How does an antibody grip a small helical surface where greasy side chains lie right beside charged ones? Leucines and a tryptophan offer nonpolar contact, but the neighboring arginines and aspartates are costly to strip of water unless they find new partners. That was the problem posed by a helix-turn-helix domain from Frankia.

The target sequence: MNTEQAQSTEADSLLTPGEFADALRVDVATVARWARNGDVDSIELPGGSRRYRRSTLAAILAGRSTTPDAA

The starting antibody Fv: VH: QVQLVQSGPEVKKPGASVKVSCKASGYDFKHNTMSWVRQAPGQGLEWLGWIFVRFGETNYAQKFQGRVTMTTDTSTSTASMELRSLRSDDTAVYYCARMESQYIGEDSFLVVFFLDPWGQGTLVTVSS VL: DIQMTQSPVSLSASVGDRVTITCRASQSISKNLNWYQQKPGRAPKLLIYYASSLHTGGPSRFSGRGSETEFSLTISSLQPEDFATYYCQQDYSRYWTFGQGTKLEIK

The predicted pose of the binder on its target:
Amino acid sequence: MNTEQAQSTEADSLLTPGEFADALRVDVATVARWARNGDVDSIELPGGSRRYRRSTLAAILAGRSTTPDAA
Amino acid sequence: QVQLVQSGPEVKKPGASVKVSCKASGYDFKHNTMSWVRQAPGQGLEWLGWIFVRFGETNYAQKFQGRVTMTTDTSTSTASMELRSLRSDDTAVYYCARMESQYIGEDSFLVVFFLDPWGQGTLVTVSS
Amino acid sequence: DIQMTQSPVSLSASVGDRVTITCRASQSISKNLNWYQQKPGRAPKLLIYYASSLHTGGPSRFSGRGSETEFSLTISSLQPEDFATYYCQQDYSRYWTFGQGTKLEIK
């Protein structure tokens, strides 16, 4: 896929905890708890902060599971 | 087809509690959000809160903090709202409504929410 | 809480008329505004979301516009079935609020 088409298919964007929480209309602390409990996939950066994929947000909002694979 | 079917009307005395239930069908109940809205006779709509079913996460309107509890039972696809310490001005039709979402534009995290569909409503009458 | 103020409170019009209902927010809400239609004795029904997007299956005579604090709903040619109360609602904040409603009566 070339860069001119990437905007409509860019699923790998990373959101900060604040951006992810704001999109879901929840507190940042709620998102942090979900990530710690493994209820939501996240990426832990050096220094311990987290990022969340746009595809994870989309799955939550579309009613799809975002729980990490159990198997 | 998506349907929300609510429990029957309730008559309560001041100080009592009421629990209104809402049975969902036709969509993935577990991975969606349910909102509750009420309407006093001859009045407008008033939002009470929502529950994110998958996570059990609730968000209550400030006016109802401490008096309202929202719960779900995924095995029966049922959402419930309990209102405690009832007063006469709690007399209203109580609606459940699915909180639907839409991504907007090129910004992949700009999300808007709205209520679609709504249940048929449950009349709760509080009188002495 | 973000206060939503509708005007007029009620309105009478004839079949075929063009009518406009307004909704004002107490602070900027971007375009995060929805419109609902409620007929007597029935649950509200989503009509427009995100200020101007017509809900699937909604009649094309309904349109919405506005942003920030000033919004309107327009019916281009009023039909008998449009007799209802109309509510705006903001989804900008965590704490949702509705306007007080505009009752549309058909002469």
């Amino acid at each position: 896929m070339n860069t001119e088409q990437a905007q409509s298919t860019e699923a790998d964007s990373l959101l900060t905890p604040g951006e992810f929480a704001d999109a879901l209309r929840v507190d940042v602390a709620t998102v942090a708890r979900w990530a710690r409990n493994g209820d939501v996939d996240s990426i832990e950066l050096p220094g311990g902060s987290r990022r969340y994929r746009r595809s994870t947000l989309a799955a939550i909002l579309a009613g799809r599971s975002t729980t990490p694979d159990a198997a | 087809q998506v349907q929300l079917v609510q429990s029957g009307p309730e008559v309560k005395k001041p100080g009592a509690s009421v629990k209104v239930s809402c049975k969902a069908s036709g969509y993935d109940f577990k991975h969606n959000t349910m909102s509750w809205v009420r309407q006093a006779p001859g009045q407008g709509l008033e939002w009470l809160g929502w529950i994110f079913v998958r996570f059990g996460e609730t968000n209550y309107a400030q006016k109802f903090q401490g008096r309202v509890t929202m719960t779900t039972d995924t095995s029966t696809s049922t959402a419930s709202m309990e209102l405690r310490s009832l007063r006469s001005d709690d007399t209203a039709v109580y609606y459940c409504a699915r909180m639907e979402s839409q991504y907007i534009g090129e910004d992949s995290f700009l999300v808007v929410f709205f209520l679609d569909p709504w249940g048929q409503g449950t009349l709760v009458t509080v009188s002495s | 809480d973000i206060q939503m103020t509708q005007s007029p409170v009620s309105l009478s019009a004839s079949v075929g008329d063009r009518v406009t209902i307004t909704c004002r927010a107490s602070q900027s809400i971007s375009k995060n505004l929805n419109w609902y239609q409620q007929k007597p004795g029935r649950a509200p029904k989503l009509l427009i979301y995100y200020a101007s997007s017509l809900h699937t299956g909604g009649p094309s005579r309904f349109s919405g516009r506005g942003s920030e604090t000033e919004f309107s709903l327009t019916i281009s040619s009023l039909q008998p079935e449009d007799f209802a109360t109309y509510y705006c609602q903001q989804d900008y904040s965590r704490y949702w609020t509705f306007g007080q409603g505009t009752k549309l009566e058909i002469k």

Nothing here was measured: all structures were predicted, and each effect came from comparing computed assessments of the interface. Numbering runs sequentially along each chain, rather than by an antibody scheme. Antibody residues are labeled VH or VL, and all others belong to the target.

In the starting model, VH CDR-H2 covered Trp34, the long CDR-H3 stretched across Leu15, Arg54 and Leu61, and VL CDR-L3 met Arg25 and Asp27. Each mutant was built on, and compared with, the template, meaning the leading design at that moment.

## Mutant 1: across the heavy-chain loops

With VH N32Y, F55L, E57D and F113Y, predicted binding was weaker. The model could not place the mutant reliably, so only the old contacts were informative. VH Phe55 had rested against Trp34, Asp39, Val40 and Ile60, and VH Phe113 against Arg25 and Leu61. VH Glu57 had hydrogen-bonded to Thr30 and formed a salt bridge with Arg33, partners that a shorter aspartate might struggle to reach. No single replacement could be blamed.

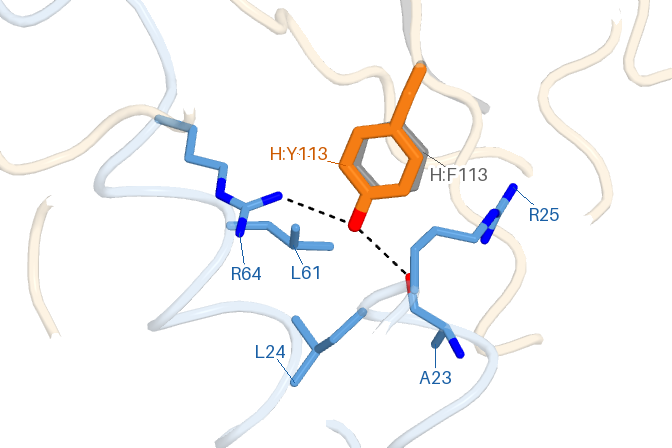
VH F113Y near Ala23, Leu24, Arg25 and Leu61, with the old side chain in gray, the new one in orange and target residues in blue. Throughout, dashed lines are the polar contacts of just the one model drawn; some don't hold up in repeat predictions, and the text doesn't count them.

## Mutant 2: VH 31 and 52

The pair VH H31K and F52L came out behind in the prediction. In the template, VH His31 hydrogen-bonded to the Gly63 backbone, and VH Phe52 lay against Leu24, Trp34 and Ile60. Both rings were removed together and no dependable pose emerged, leaving the cause open.

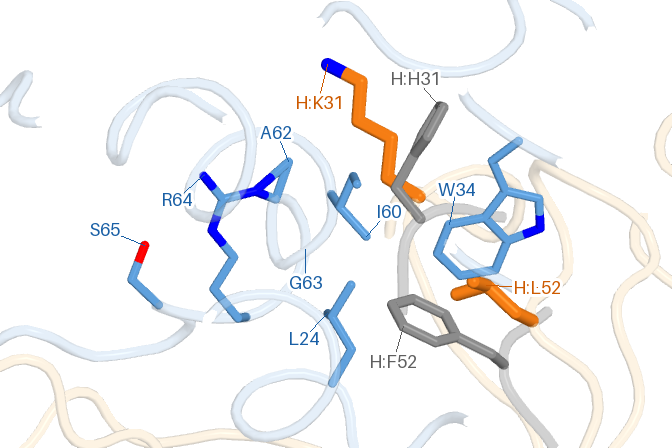
VH H31K and F52L with Leu24, Trp34, Ile60 and Gly63.

## Mutant 3: VH 103 and 107

VH Y103F with D107Y was predicted to boost binding, and this mutant became the template. VH Tyr103 had hydrogen-bonded to the backbone of Leu57 and Ala58. Phenylalanine gave up those bonds, kept the nonpolar contact with Leu57, Ala58 and Leu61, and added Arg54. This helical patch apparently needed the ring more than the hydroxyl. VH 107 had no persistent partner before or after, though an indirect contribution remained possible.

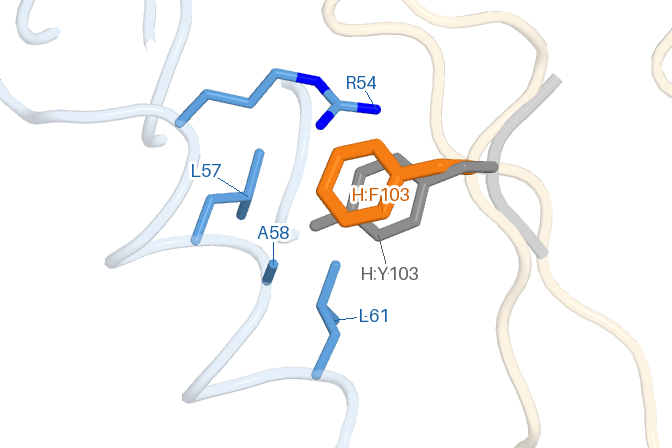
VH Y103F among Arg54, Leu57, Ala58 and Leu61.

## Mutant 4: a histidine and an aspartate

The modelled interaction got much weaker with VH F103H and VL Y92D, and the pose became uncertain. Histidine offered a smaller, more polar ring to the patch around Leu57 and Leu61, plausibly a poor match. VL Tyr92 had only grazed Arg25, but its replacement could also have contributed.

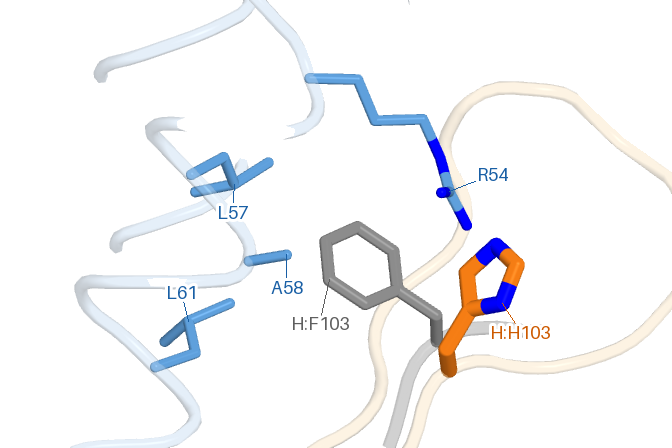
VH F103H with Arg54, Leu57, Ala58 and Leu61, the mutant overlaid on the template's pose.

## Mutant 5: both chains

Combining VH D28Q, W50G and F52I with VL R94E gave a design that was inferior by the score. Glycine erased the contact of VH Trp50 with Arg25 and Val26. VH Ile52 kept Trp34 but lost Leu24, and nearby VH Phe55 lost Val40. VL Glu94 still touched Arg25, but the salt bridge to Asp27 was gone, as expected when a positive charge turns negative. Lost packing and lost charge pairing were both plausible causes.

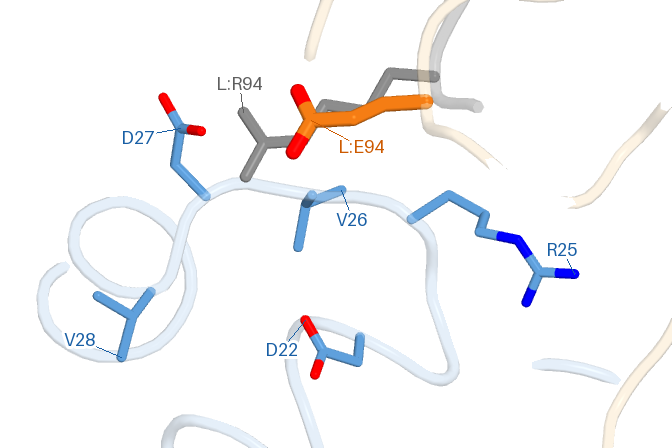
VL R94E beside Arg25, Val26 and Asp27.

## Mutant 6: VH 26, 55, 108 and 113

VH G26D, F55L, S108R and F113Y together were predicted to diminish binding. The pose shifted, and VH Tyr113 gained a hydrogen bond to the Ala23 backbone. However, VH 26 lost its backbone bond to Thr67, VH Leu55 traded Val40 and Ile60 for Asp39, and VH Phe52 left Leu24. VH Arg108 preserved the backbone bond to Arg54. The added hydrogen bond seemingly did not repay the losses.

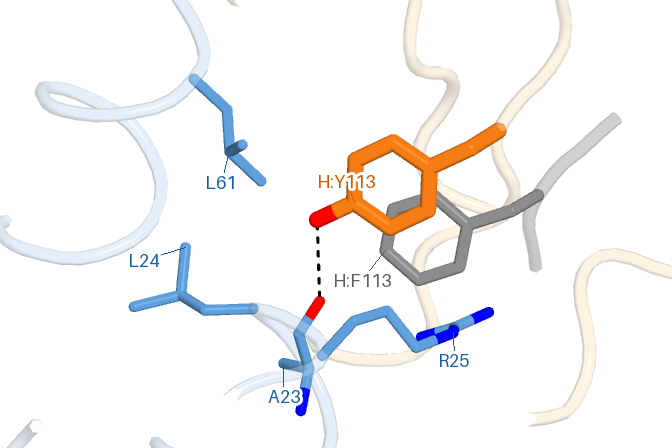
VH F113Y with Ala23, Leu24, Arg25 and Leu61.

## Mutant 7: VH 105 and 109

After VH G105V and F109Y, predicted binding was essentially unchanged, and the template was kept. Valine, like glycine, only brushed Arg54. VH Tyr109 lost Ser13 but still covered Leu15 and Glu19, suggesting that this site had room for a hydroxyl on the ring.

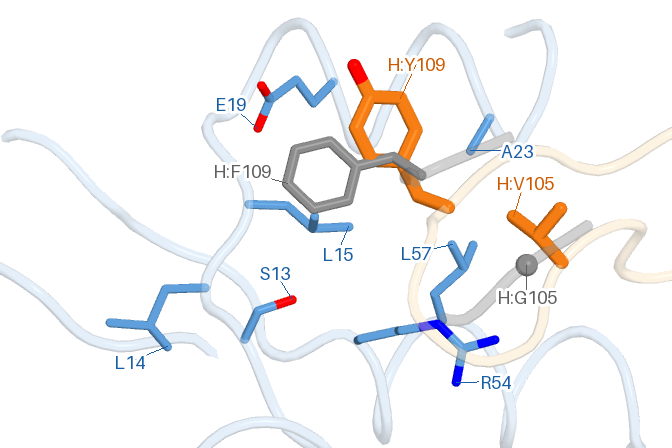
VH F109Y and G105V with Ser13, Leu15, Glu19 and Arg54.

## Mutant 8: VH 101 and 103

VH S101E with F103Y came out far behind in the prediction. No trustworthy pose was found. Tyrosine at VH 103 had been compatible with the starting complex, so suspicion fell on the glutamate, which put a charge where serine had skimmed the nonpolar Leu61. That remained an inference, since the two were changed together.

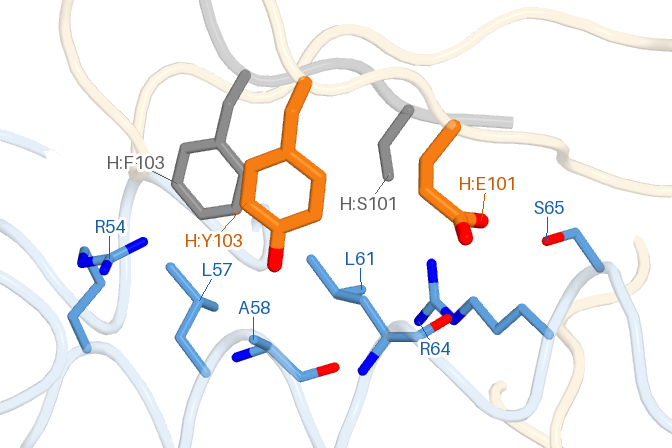
VH F103Y and S101E near Arg54, Leu57, Ala58 and Leu61.

## Mutant 9: two methionines

With VH S101M and F113M, the modelled interaction got stronger, and both were carried forward. VH Met101 settled against Leu61, which serine had scarcely reached. VH Met113 kept Arg25 and exchanged Leu61 for Leu24. Elsewhere, VH Val111 gained Ala23, and the VH Glu106 backbone bonded to Arg54. Flexible, nonpolar side chains seemed to suit these leucines, although the credit belonged to the pair.

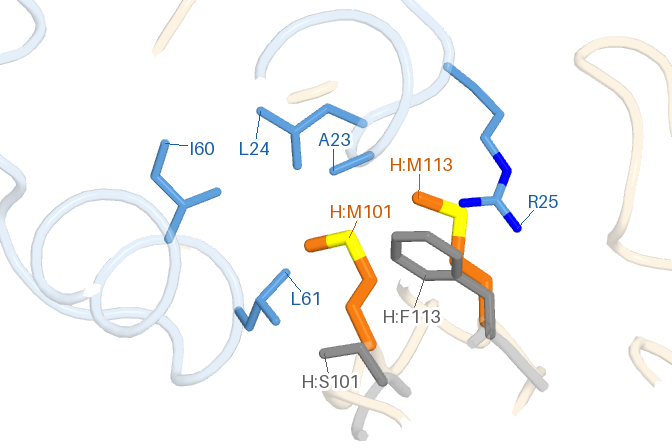
VH F113M and S101M with Leu24, Arg25 and Leu61.

## Mutant 10: VH 105 and VL 91

Predicted binding was much weaker for VH G105R with VL D91S. VL Ser91 retained the backbone hydrogen bond to Arg25 but could not reproduce the aspartate's salt bridge. In the shifted pose, VH 105 lost the backbone bond to Arg54 that it made in this template, and its arginine merely grazed Glu4, Gln7 and Arg54. Removing one arginine's counter-charge while adding positive charge near another could have hurt at both sites.

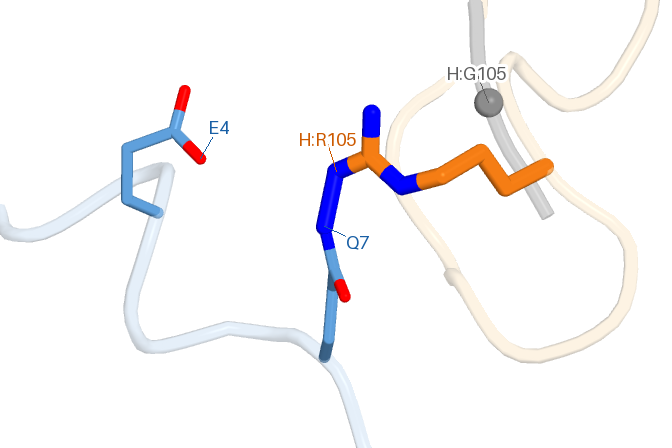
VH G105R with Glu4 and Gln7.

## Mutant 11: CDR-H3 and CDR-L3

The mutant carrying VH F103L and Y107F with VL S93R and R94N was far inferior by the score. VH Leu103 reached Arg54 and Leu61 but not Leu57 or Ala58, suggesting that a hydrophobic side chain also needed breadth here. VL Asn94 lacked the salt bridge to Asp27, and VH Glu57 lost its hydrogen bond to Thr30. VH Phe107 picked up Thr9, while VL 93 stayed peripheral.

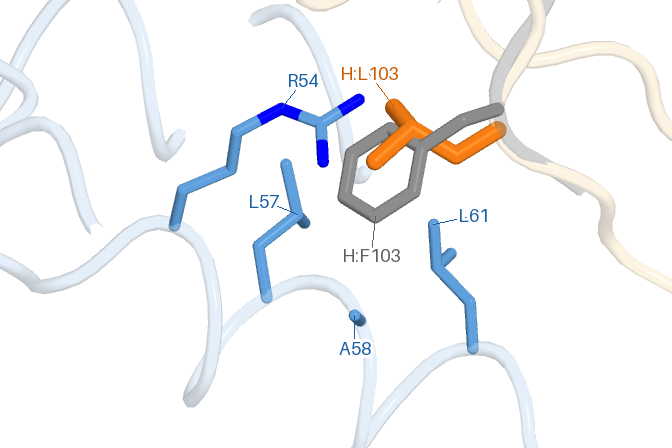
VH F103L with Arg54, Leu57, Ala58 and Leu61.

## Mutant 12: VH 55 and 107

VH F55L plus Y107R was predicted to diminish binding. Leucine held Trp34 and Asp39 but lost Val40, consistent with a smaller side chain underfilling that surface. Every mutant with VH Leu55 had fallen behind, though always alongside other replacements. VH 107 remained marginal, but now brought a positive charge near Arg54.

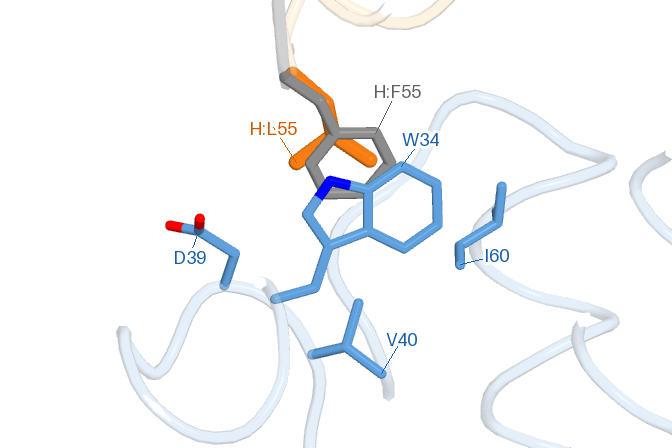
VH F55L with Trp34, Asp39, Val40 and Ile60.

## Mutant 13: VH 108 and 109

The modelled interaction got weaker on introducing VH S108K and F109L. VH Leu109 still met Leu15 and Glu19. The visible damage was around Arg54, which lost its hydrogen bonds to the backbone of VH 105, 106 and 108. Either replacement might have reshaped the loop. Lysine's charge was not a sufficient explanation, since arginine at VH 108 had kept its backbone bond.

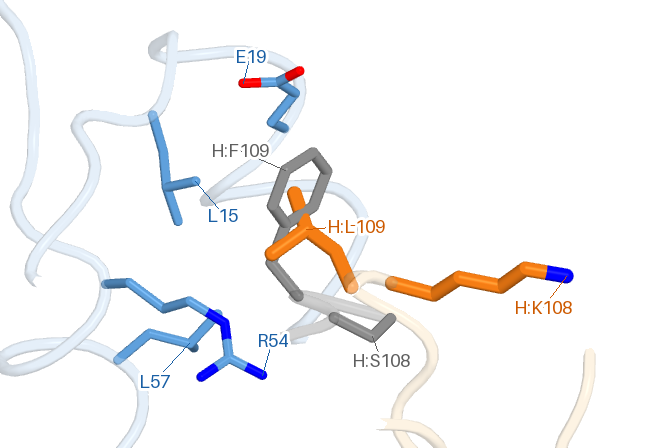
VH F109L and S108K with Leu15, Glu19 and Arg54.

## Mutant 14: VL 92 and 93

VL Y92M and S93G came out about level in the prediction and were not adopted. Both positions made only glancing contact with Arg25 before and after, so there was probably little to gain or lose.

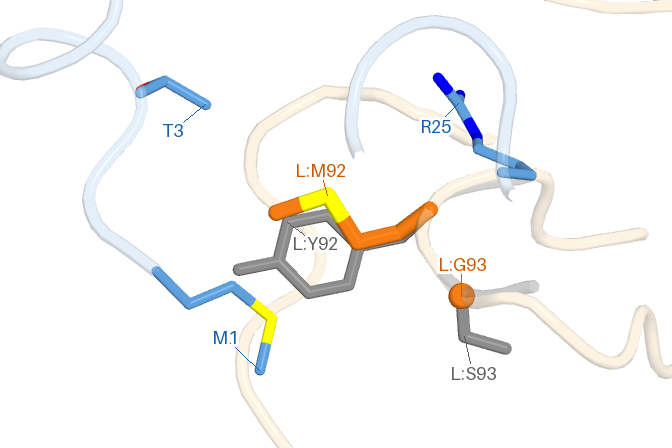
VL Y92M and S93G near Arg25, with the template overlaid on the mutant's pose.

## Mutant 15: VH 31, 52, 105 and 112

VH H31Y, F52M, G105D and V112T made a design that was superior by the score, and it became the template. VH Tyr31 extended the histidine's contact with Gly63 along the loop to Arg64 and Ser65. VH Met52 kept Trp34 while giving up Leu24 and Val26, so those contacts appeared dispensable in this combination. VH Asp105 maintained the backbone bond to Arg54; its charge may have helped, but no salt bridge appeared. VH 112 stayed out of lasting contact. The tyrosine's wider reach was a reasonable, unproven explanation.

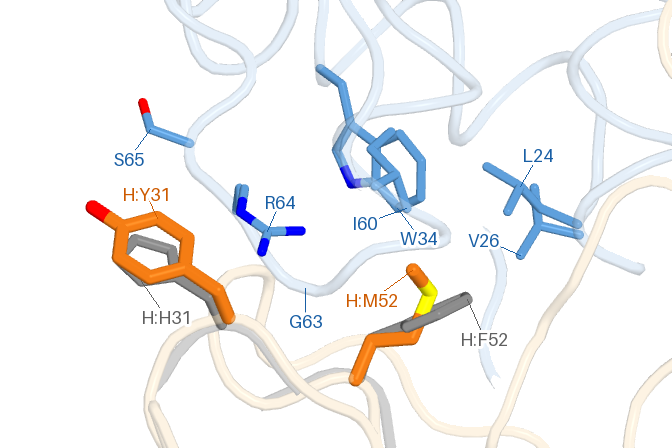
VH H31Y and F52M with Leu24, Val26, Trp34, Gly63, Arg64 and Ser65.

## Mutant 16: VH 102 and VL 55

VH Q102K with VL H55N left the modelled interaction much as it was, and the template stood. VH 102 hardly touched Leu61 with either side chain, and VL 55 had no regular target partner.

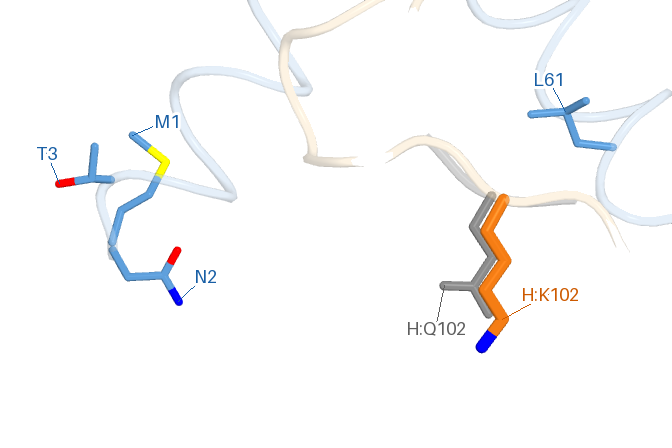
VH Q102K near Leu61 and the target's Met1, Asn2 and Thr3.

## What the target asked for

Mutant 15 was the best overall, with a confidently modelled interface and far stronger predicted binding than the start. It carried VH H31Y, F52M, S101M, Y103F, G105D, D107Y, V112T and F113M.

Its sequence: VH: QVQLVQSGPEVKKPGASVKVSCKASGYDFKYNTMSWVRQAPGQGLEWLGWIMVRFGETNYAQKFQGRVTMTTDTSTSTASMELRSLRSDDTAVYYCARMEMQFIDEYSFLVTMFLDPWGQGTLVTVSS VL: DIQMTQSPVSLSASVGDRVTITCRASQSISKNLNWYQQKPGRAPKLLIYYASSLHTGGPSRFSGRGSETEFSLTISSLQPEDFATYYCQQDYSRYWTFGQGTKLEIK

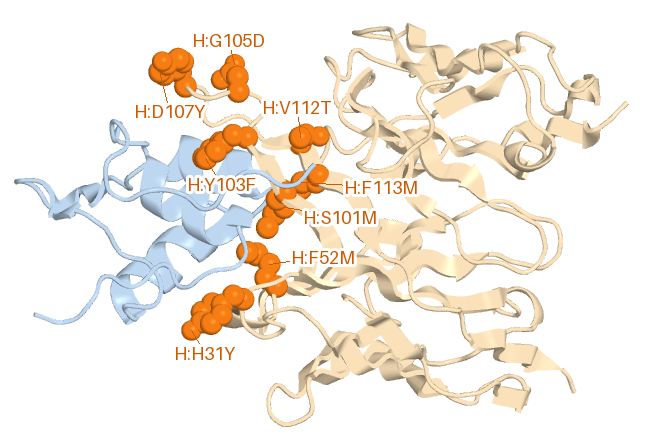
The final complex, with the target in pale blue, the antibody in pale orange and side chains changed from the start as orange spheres.

The predictions favored nonpolar cover for the helices: phenylalanine at VH 103 over Leu57, Ala58 and Leu61, methionines at VH 101 and 113 against Leu61 and Leu24, and phenylalanine at VH 55 over Trp34 and Val40. Either phenylalanine or tyrosine served at VH 109, and the best design laid VH Tyr31 along Gly63 to Ser65.

Around that cover, they favored keeping charges paired: VL Asp91 with Arg25, VL Arg94 with Asp27, and VH Glu57 with Arg33. The target's Arg54 was held by the backbone of VH 105, 106 and 108, making loop shape worth preserving.

Because the replacements came in groups, the warnings were tentative. The predictions argued against shrinking the rings at VH 55 and 103, placing a charge at VH 101, breaking the salt bridges, or adding positive side chains to CDR-H3 near the target's Arg54.